The starting design is a 66-residue minibinder with four helices, modelled against a general stress protein containing an FMN-binding split barrel domain.

Target sequence: MADHDNPQEIAAKFLDKLRSSPFVMIGLTDGEHAEPMTAQIDDDQPNTLFFFAGRDNRIAKGGDAMAQFVGKGHDFFACLAGTVSTDNDRAQIDKLWNNQVEAWFPGGKQDPNLTLLRFDIDSAELWETDISISGRVKMLFGGTIRGDESSSHAVVDSVA

Starting design: SKKEEFTKKIMEEYGEEPLVLVGIMVVMEELRREEGPSENWPEKVMKRAAENPDLGREFMKDWLSR

Structure prediction before any mutation:
């Protein structure tokens, strides 16, 4: 780790990276099965990720959970810890509803199989790497990286 | 099918990148369970992901079959 980026700067980039590529792998800590899901972001609740899911989704029972994220371009990584619970508030569902979700739930917002899950982030471990990850592989195999190449790593309790 | 229509829409918007990302995230979950995250996490993850480049596609095939 060559540079000491401000942890708040790294955390701010997480939401931007997630907006650009919303794919997340999330699973309960006592479970064996993570689920591929798409995160919905409520700008008024930046420390919570939301997921529309079927009622039979394996994480819908709730509890302590872990999530993994990698940004497109493979230059940002996140390991999240938090808590899954259901949030079937009609106002929240209406706020987050979109065309992608409609493809999964043709009965609309009142589909009886629809549930809205929330993942409240308790902590996050974040990595932002240079555009040249191959420079690090080169260093391992006898290459040299100049001291002006940088990457960042942070552990935070809040991404906002 | 509904899953197939959704997948087509995702592929139209993002191309095949989501499959690559899923593979990397499966590796992240595996490594996190084995040893937890570490400072050199991106390097560890990407090295293992390179060893199994079809992992995301295989994972999604299994997931979609359910």
């Amino acid at each position: 780790m060559a540079d000491h980026d401000n942890p708040q700067e790294i955390a701010a980039k997480f939401l931007d990276k997630l907006r650009s590529s919303p794919f997340v792998m999330i699973g309960l800590t006592d479970g064996e099965h993570a689920e591929p899901m798409t995160a919905q972001i409520d700008d008024d609740q930046p420390n919570t990720l939301f997921f529309f899911a079927g009622r039979d989704n394996r994480i819908a029972k709730g509890g302590d959970a872990m999530a993994q994220f990698v940004g497109k371009g493979h230059d940002f990584f996140a390991c999240l810890a938090g808590t899954v619970s259901t949030d079937n508030d009609r106002a929240q569902i209406d706020k987050l509803w979109n065309n992608q979700v409609e493809a999964w739930f043709p009965g609309g917002k009142q589909d009886p199989n629809l549930t809205l899950l929330r993942f409240d982030i308790d902590s996050a471990e974040l990595w932002e790497t240079d555009i040249s990850i191959s420079g690090r592989v080169k260093m391992l195999f006898g290459g040299t990286i100049r001291g002006d190449e940088s990457s960042s790593h942070a552990v935070v309790d809040s991404v906002a | 099918s509904k899953k197939e229509e959704f997948t087509k829409k995702i592929m139209e918007e993002y191309g095949e990148e989501p499959l690559v990302l899923v593979g990397i995230m499966v590796v992240m979950e595996e490594l996190r369970r084995e040893e937890g995250p570490s400072e050199n996490w991106p390097e560890k993850v990407m090295k293992r992901a390179a060893e199994n480049p079809d992992l995301g596609r295989e994972f999604m095939k299994d997931w979609l079959s359910r």

The binder's second helix lies across the target's strands, and the following loop runs beside target Trp127. The first helix reaches target Trp104, the third Phe77 and the fourth Pro36. All structures and outcomes here are computed, not measured. Each step alters the reference, the best design so far; changed residues belong to the binder, and the partners they touch to the target.

Step 1. Binder Pro37 rests on target Cys79, Glu125 and Trp127, and Phe59 on target Met25 and Pro36. Should I expect P37V+F59V to boost binding?

Result: No, expect little difference. Val37 keeps Cys79 and Trp127, while Val59 loses steady contact, suggesting that the ring at 59 is dispensable here.

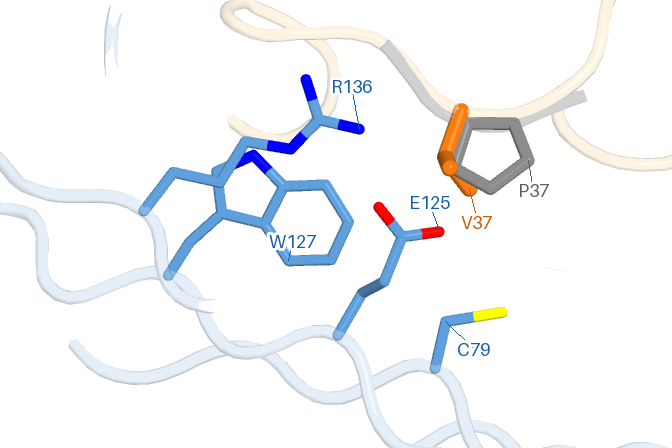
P37V beside target Cys79, Glu125 and Trp127, with the old side chain gray, the new one orange and target residues blue. These views use one predicted model apiece and draw its polar contacts as dashes; the text counts only contacts that most of the models share.

Step 2. Binder Glu13 and Glu17 hydrogen-bond to target Gln100 and His74, respectively. With E13Q+E17Q, would the binder hold on more firmly?

Result: No, the predicted hold is about the same. Both bonds go, though Gln17 now leans on target Lys72. Neither acid seems essential.

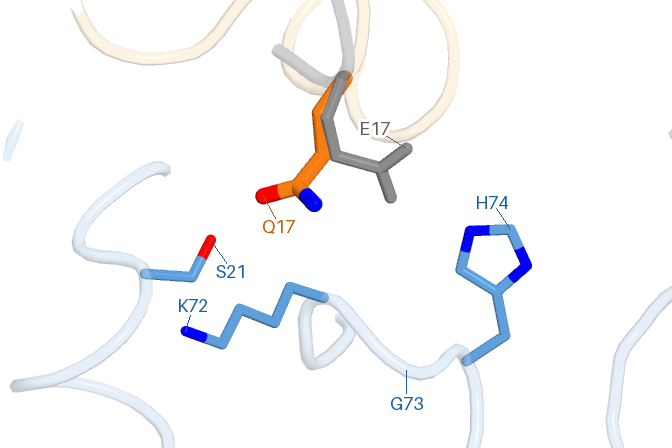
E17Q with target Lys72 and His74.

Step 3. Binder Tyr14 lies against target Pro22 and Phe23, while Arg33 only grazes the target. Is this binder improved by Y14D+R33Y?

Result: It appears not; predicted binding stays level. Asp14 forms a salt bridge with target Lys72, perhaps offsetting the lost packing, and Tyr33 remains peripheral.

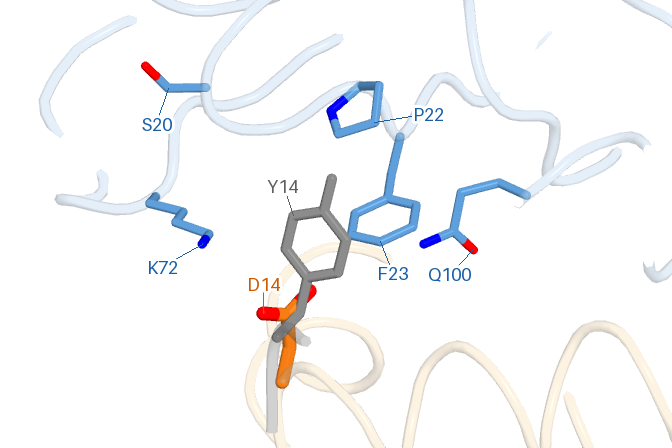
Y14D with target Pro22, Phe23 and Lys72.

Step 4. Binder Phe6 meets target Trp104, and Tyr14 meets target Pro22 and Phe23. I'm curious: does F6N+Y14S leave the target more firmly bound than the reference does?

Result: No, about as firmly in the prediction. Asn6 just brushes Trp104, and Ser14 has no lasting partner. The contacts do not explain why losing both rings is tolerated.

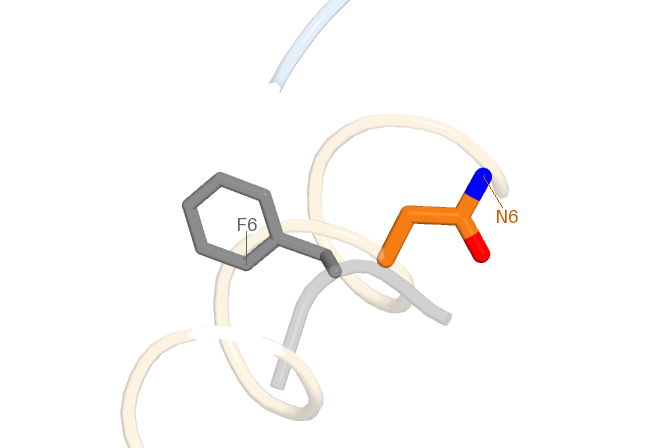
F6N, with the old binder superimposed on the new pose and no target residue near enough to draw.

Step 5. Binder Pro37 sits against target Cys79, Glu125 and Trp127, and Glu39's backbone hydrogen-bonds to that tryptophan. Would P37L+E39D bind more weakly than the reference, or more strongly?

Result: More strongly, by prediction, and this becomes the reference. Leu37 keeps the same partners. Asp39 retains the backbone bond, adding a salt bridge to target Arg136 and a hydrogen bond to target His153. The shorter acid may position its charge better, though neither change is tested alone.

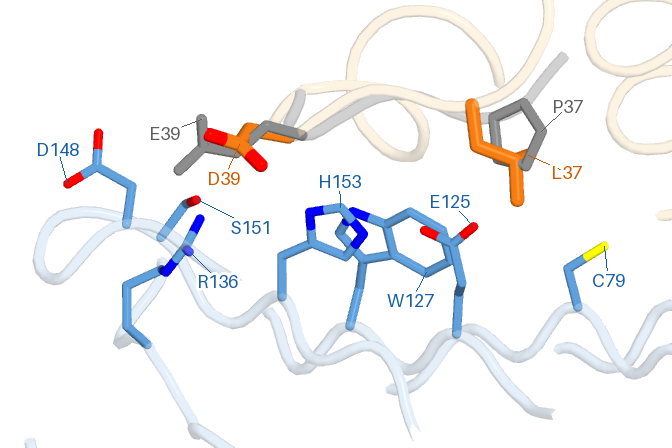
P37L+E39D with target Cys79, Trp127, Arg136 and His153.

Step 6. Binder Phe6 touches target Trp104, and Trp41 touches target Cys79 and Trp127. Should I expect F6Y+W41F to boost binding?

Result: No, expect much the same. Both new rings keep those partners, and Tyr6 adds a hydrogen bond to target Thr38. Similar aromatic packing probably accounts for the tie.

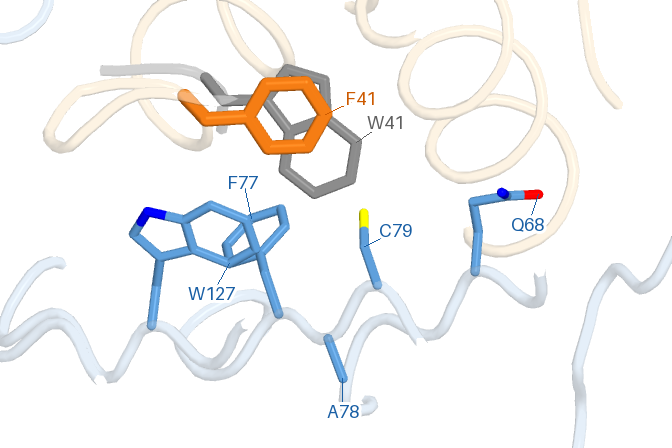
W41F with target Phe77, Cys79 and Trp127.

Step 7. Binder Lys9 contacts target Ala103, and Val22 contacts target Met25. Given K9Y+V22L, would the binder grip more firmly?

Result: No, the modelled grip is about as before. Both contacts persist and Tyr9 also reaches target Gln100, but two hydrogen bonds to that glutamine disappear, possibly cancelling any gain.

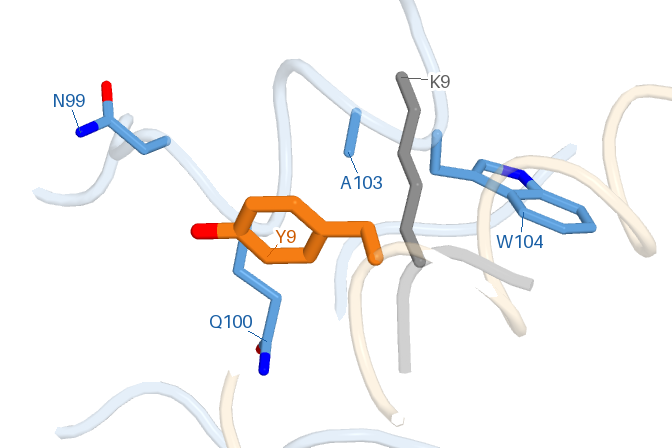
K9Y with target Gln100 and Ala103.

Step 8. Binder Met25 nestles among target Phe23, Val24, Met25, Gln68, Phe69 and Val70, while Phe59 covers target Met25 and Pro36. Is the binder improved by M25Q+F59D?

Result: It appears not; predicted binding worsens. Gln25 keeps most neighbors and hydrogen-bonds to the target backbone, while Asp59 touches only Pro36. Stripping water from polar groups on this largely hydrophobic surface may cost more than the new bonds repay.

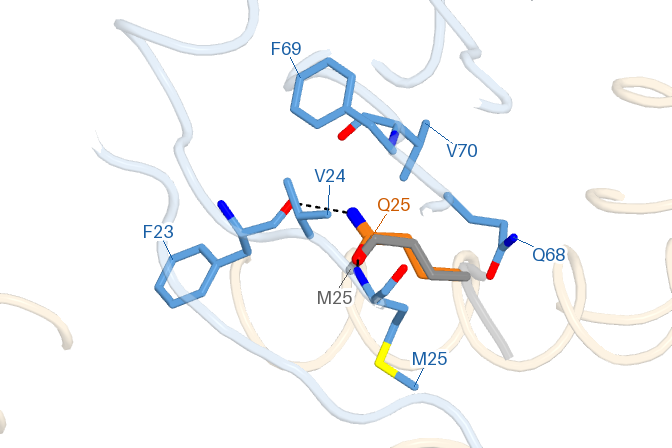
M25Q with target Phe23, Met25, Gln68 and Val70.

Step 9. Binder Met28 spans target Gln68, Phe69, Val70 and Phe77, and Phe59 lies on target Met25 and Pro36. I wonder, does M28S+F59M leave the target more firmly bound?

Result: No, less firmly, as computed. Met59 keeps both partners, but Ser28 reaches only Gln68, with which it forms a hydrogen bond. Lost nonpolar coverage at 28 is a plausible cause, although the changes are not separated.

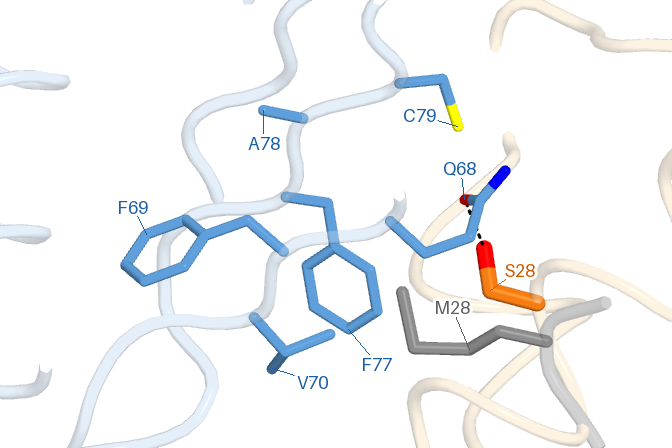
M28S with target Gln68, Phe69, Val70 and Phe77.

Step 10. Binder Pro18 rests on target Phe23, and Arg33 hydrogen-bonds to the backbone of target Gly31. Would P18D+R33P make binding weaker or stronger?

Result: Weaker, the prediction says. Asp18 still meets Phe23, while Pro33 has no steady partner. A charge against an aromatic face and a proline in the second helix could each be unfavorable.

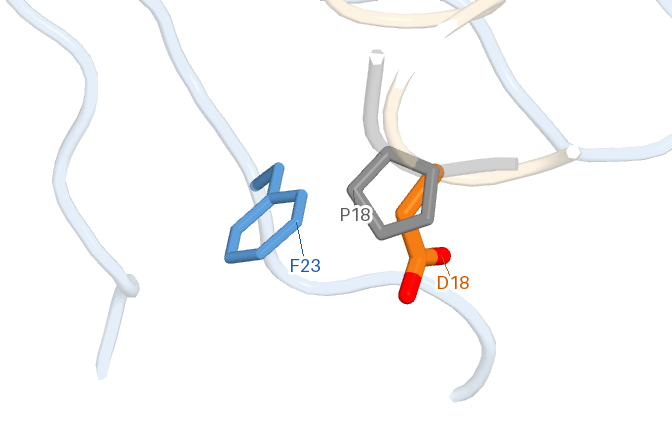
P18D with target Phe23.

Step 11. Binder Ile24 touches target Val70 and His74, and Leu37 touches target Cys79, Glu125 and Trp127. Should I expect a boost from I24M+L37F?

Result: No, expect a large decline. Both positions keep their partners and Met24 adds target Phe77, but binder Met25 and Met28 lose target Val70. The longer or bulkier side chains may disturb the second helix's seating.

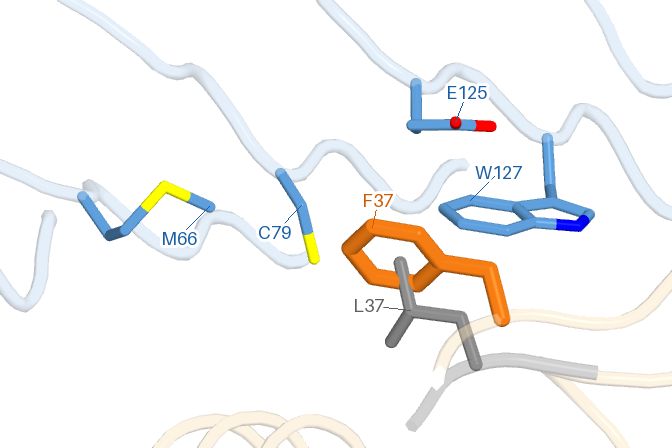
L37F with target Met66, Cys79, Glu125 and Trp127.

Step 12. Binder Leu37 lies on target Cys79, Glu125 and Trp127, while Trp63 hydrogen-bonds to target Glu35 and covers Pro36. With L37E+W63R, would the binder hold on more firmly?

Result: No, the predicted hold is far weaker. Arg63 forms a salt bridge with Glu35 but leaves Pro36. Glu37 loses steady contact, perhaps repelled by Glu125, and binder Asp39 loses its backbone bond to Trp127.

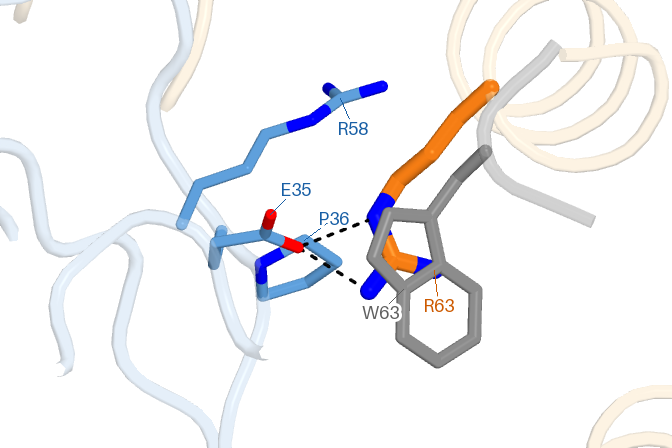
W63R with target Glu35, Pro36 and Arg58.

Step 13. Binder Pro42 fits against target Phe77 and Trp127, and Trp63 engages target Glu35 and Pro36. Is the binder improved by P42K+W63F?

Result: It appears not; computed binding worsens sharply. Lys42 touches target Phe77 and Thr129 but leaves Trp127. Phe63 keeps both neighbors without the hydrogen bond. Proline's compact fit, tryptophan's donor group or both may matter.

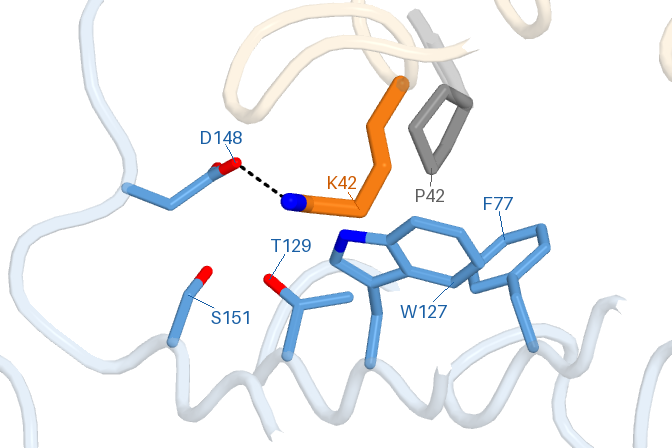
P42K with target Phe77, Trp127 and Thr129.

Step 14. Binder Ile10 contacts target Phe23 and Trp104, and Pro18 shares that phenylalanine. I'd welcome your view: does I10L+P18A leave the target more firmly bound?

Result: Yes, more firmly in the prediction, and this becomes the reference. Leu10 keeps both partners, while Ala18 only skims Phe23. Binder Phe6 gains target Phe23, Pro36 and Met37, so the pair may let the first helix settle more snugly.

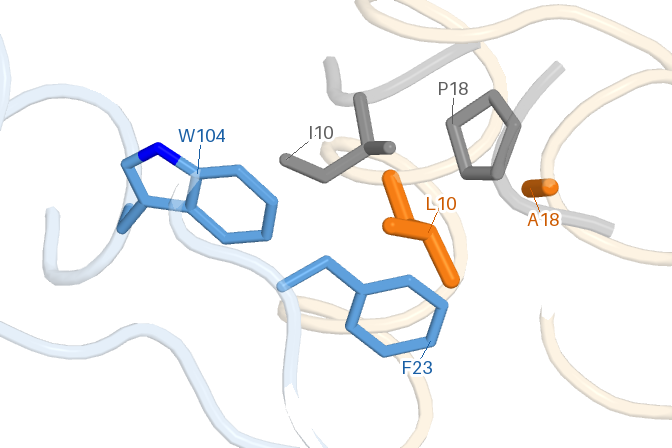
I10L+P18A with target Phe23 and Trp104.

Step 15. Binder Phe6 now sits among target Phe23, Pro36, Met37, Thr38 and Trp104. Binder Arg66 touches target His33, near the like charge of target Arg58. Would F6Y+R66N make binding weaker or stronger?

Result: Weaker, as modelled. Tyr6 hydrogen-bonds to Thr38 but packs only against Met37, and Asn66 disengages. Tyrosine is tolerated in step 6, so its hydroxyl may suit this closer setting poorly, or losing Arg66 may be responsible.

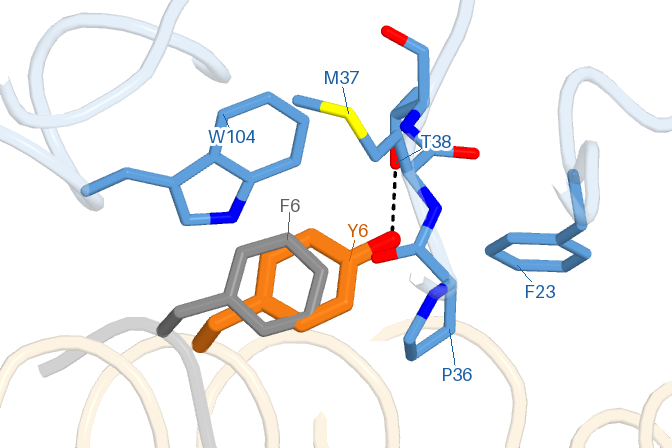
F6Y with target Phe23, Met37, Thr38 and Trp104.

Step 16. Binder Glu17 hydrogen-bonds to target His74, and Leu21 lies against target Phe23 and Val70. Should I expect E17R+L21S to boost binding?

Result: No, expect a decline. Arg17 hardly reaches the target, and Ser21 trades its packing for a hydrogen bond to His74. Since step 2 tolerates losing Glu17's bond, the missing leucine or a positive charge near target Lys72 seems the likelier cause.

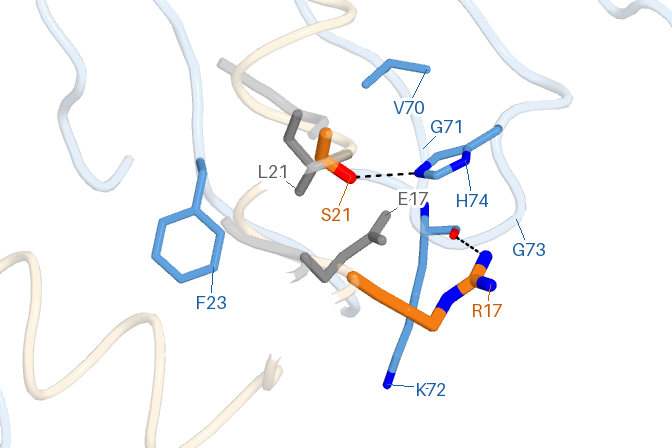
E17R+L21S with target Phe23, Val70, Lys72 and His74.

The best predicted design comes from step 14 and carries I10L+P18A+P37L+E39D: SKKEEFTKKLMEEYGEEALVLVGIMVVMEELRREEGLSDNWPEKVMKRAAENPDLGREFMKDWLSR

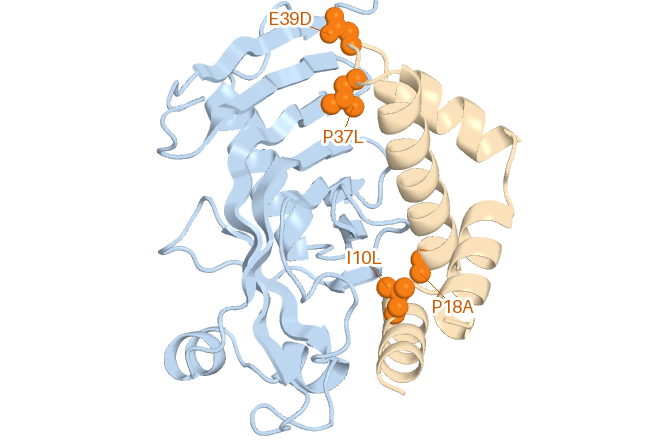
The final complex, with the target pale blue, the binder pale orange and side chains that differ from the start as orange spheres.

The predictions favor a hydrophobic face on the second helix, with binder Leu21, Ile24, Met25 and Met28 covering the target patch around Phe23, Val70 and Phe77. Beside target Trp127, they favor Leu37 paired with Asp39, whose backbone bonds to the tryptophan while its acid reaches target Arg136, along with an aromatic ring at 41 and compact Pro42. Binder Leu10 and Ala18 are favored together, with Phe6 packed nearby, and Trp63 offers both a hydrogen bond to target Glu35 and cover for target Pro36.

Because changes come in pairs, individual preferences remain inferences. The predictions argue against polar replacements at binder positions 21, 25 and 28, a charge or an aromatic ring at 37, lysine at 42, replacing Trp63, and combining Asp18 with Pro33. They are more forgiving at 9, 13 and 14. Across the central patch, they favor keeping nonpolar packing over trading it for a new hydrogen bond.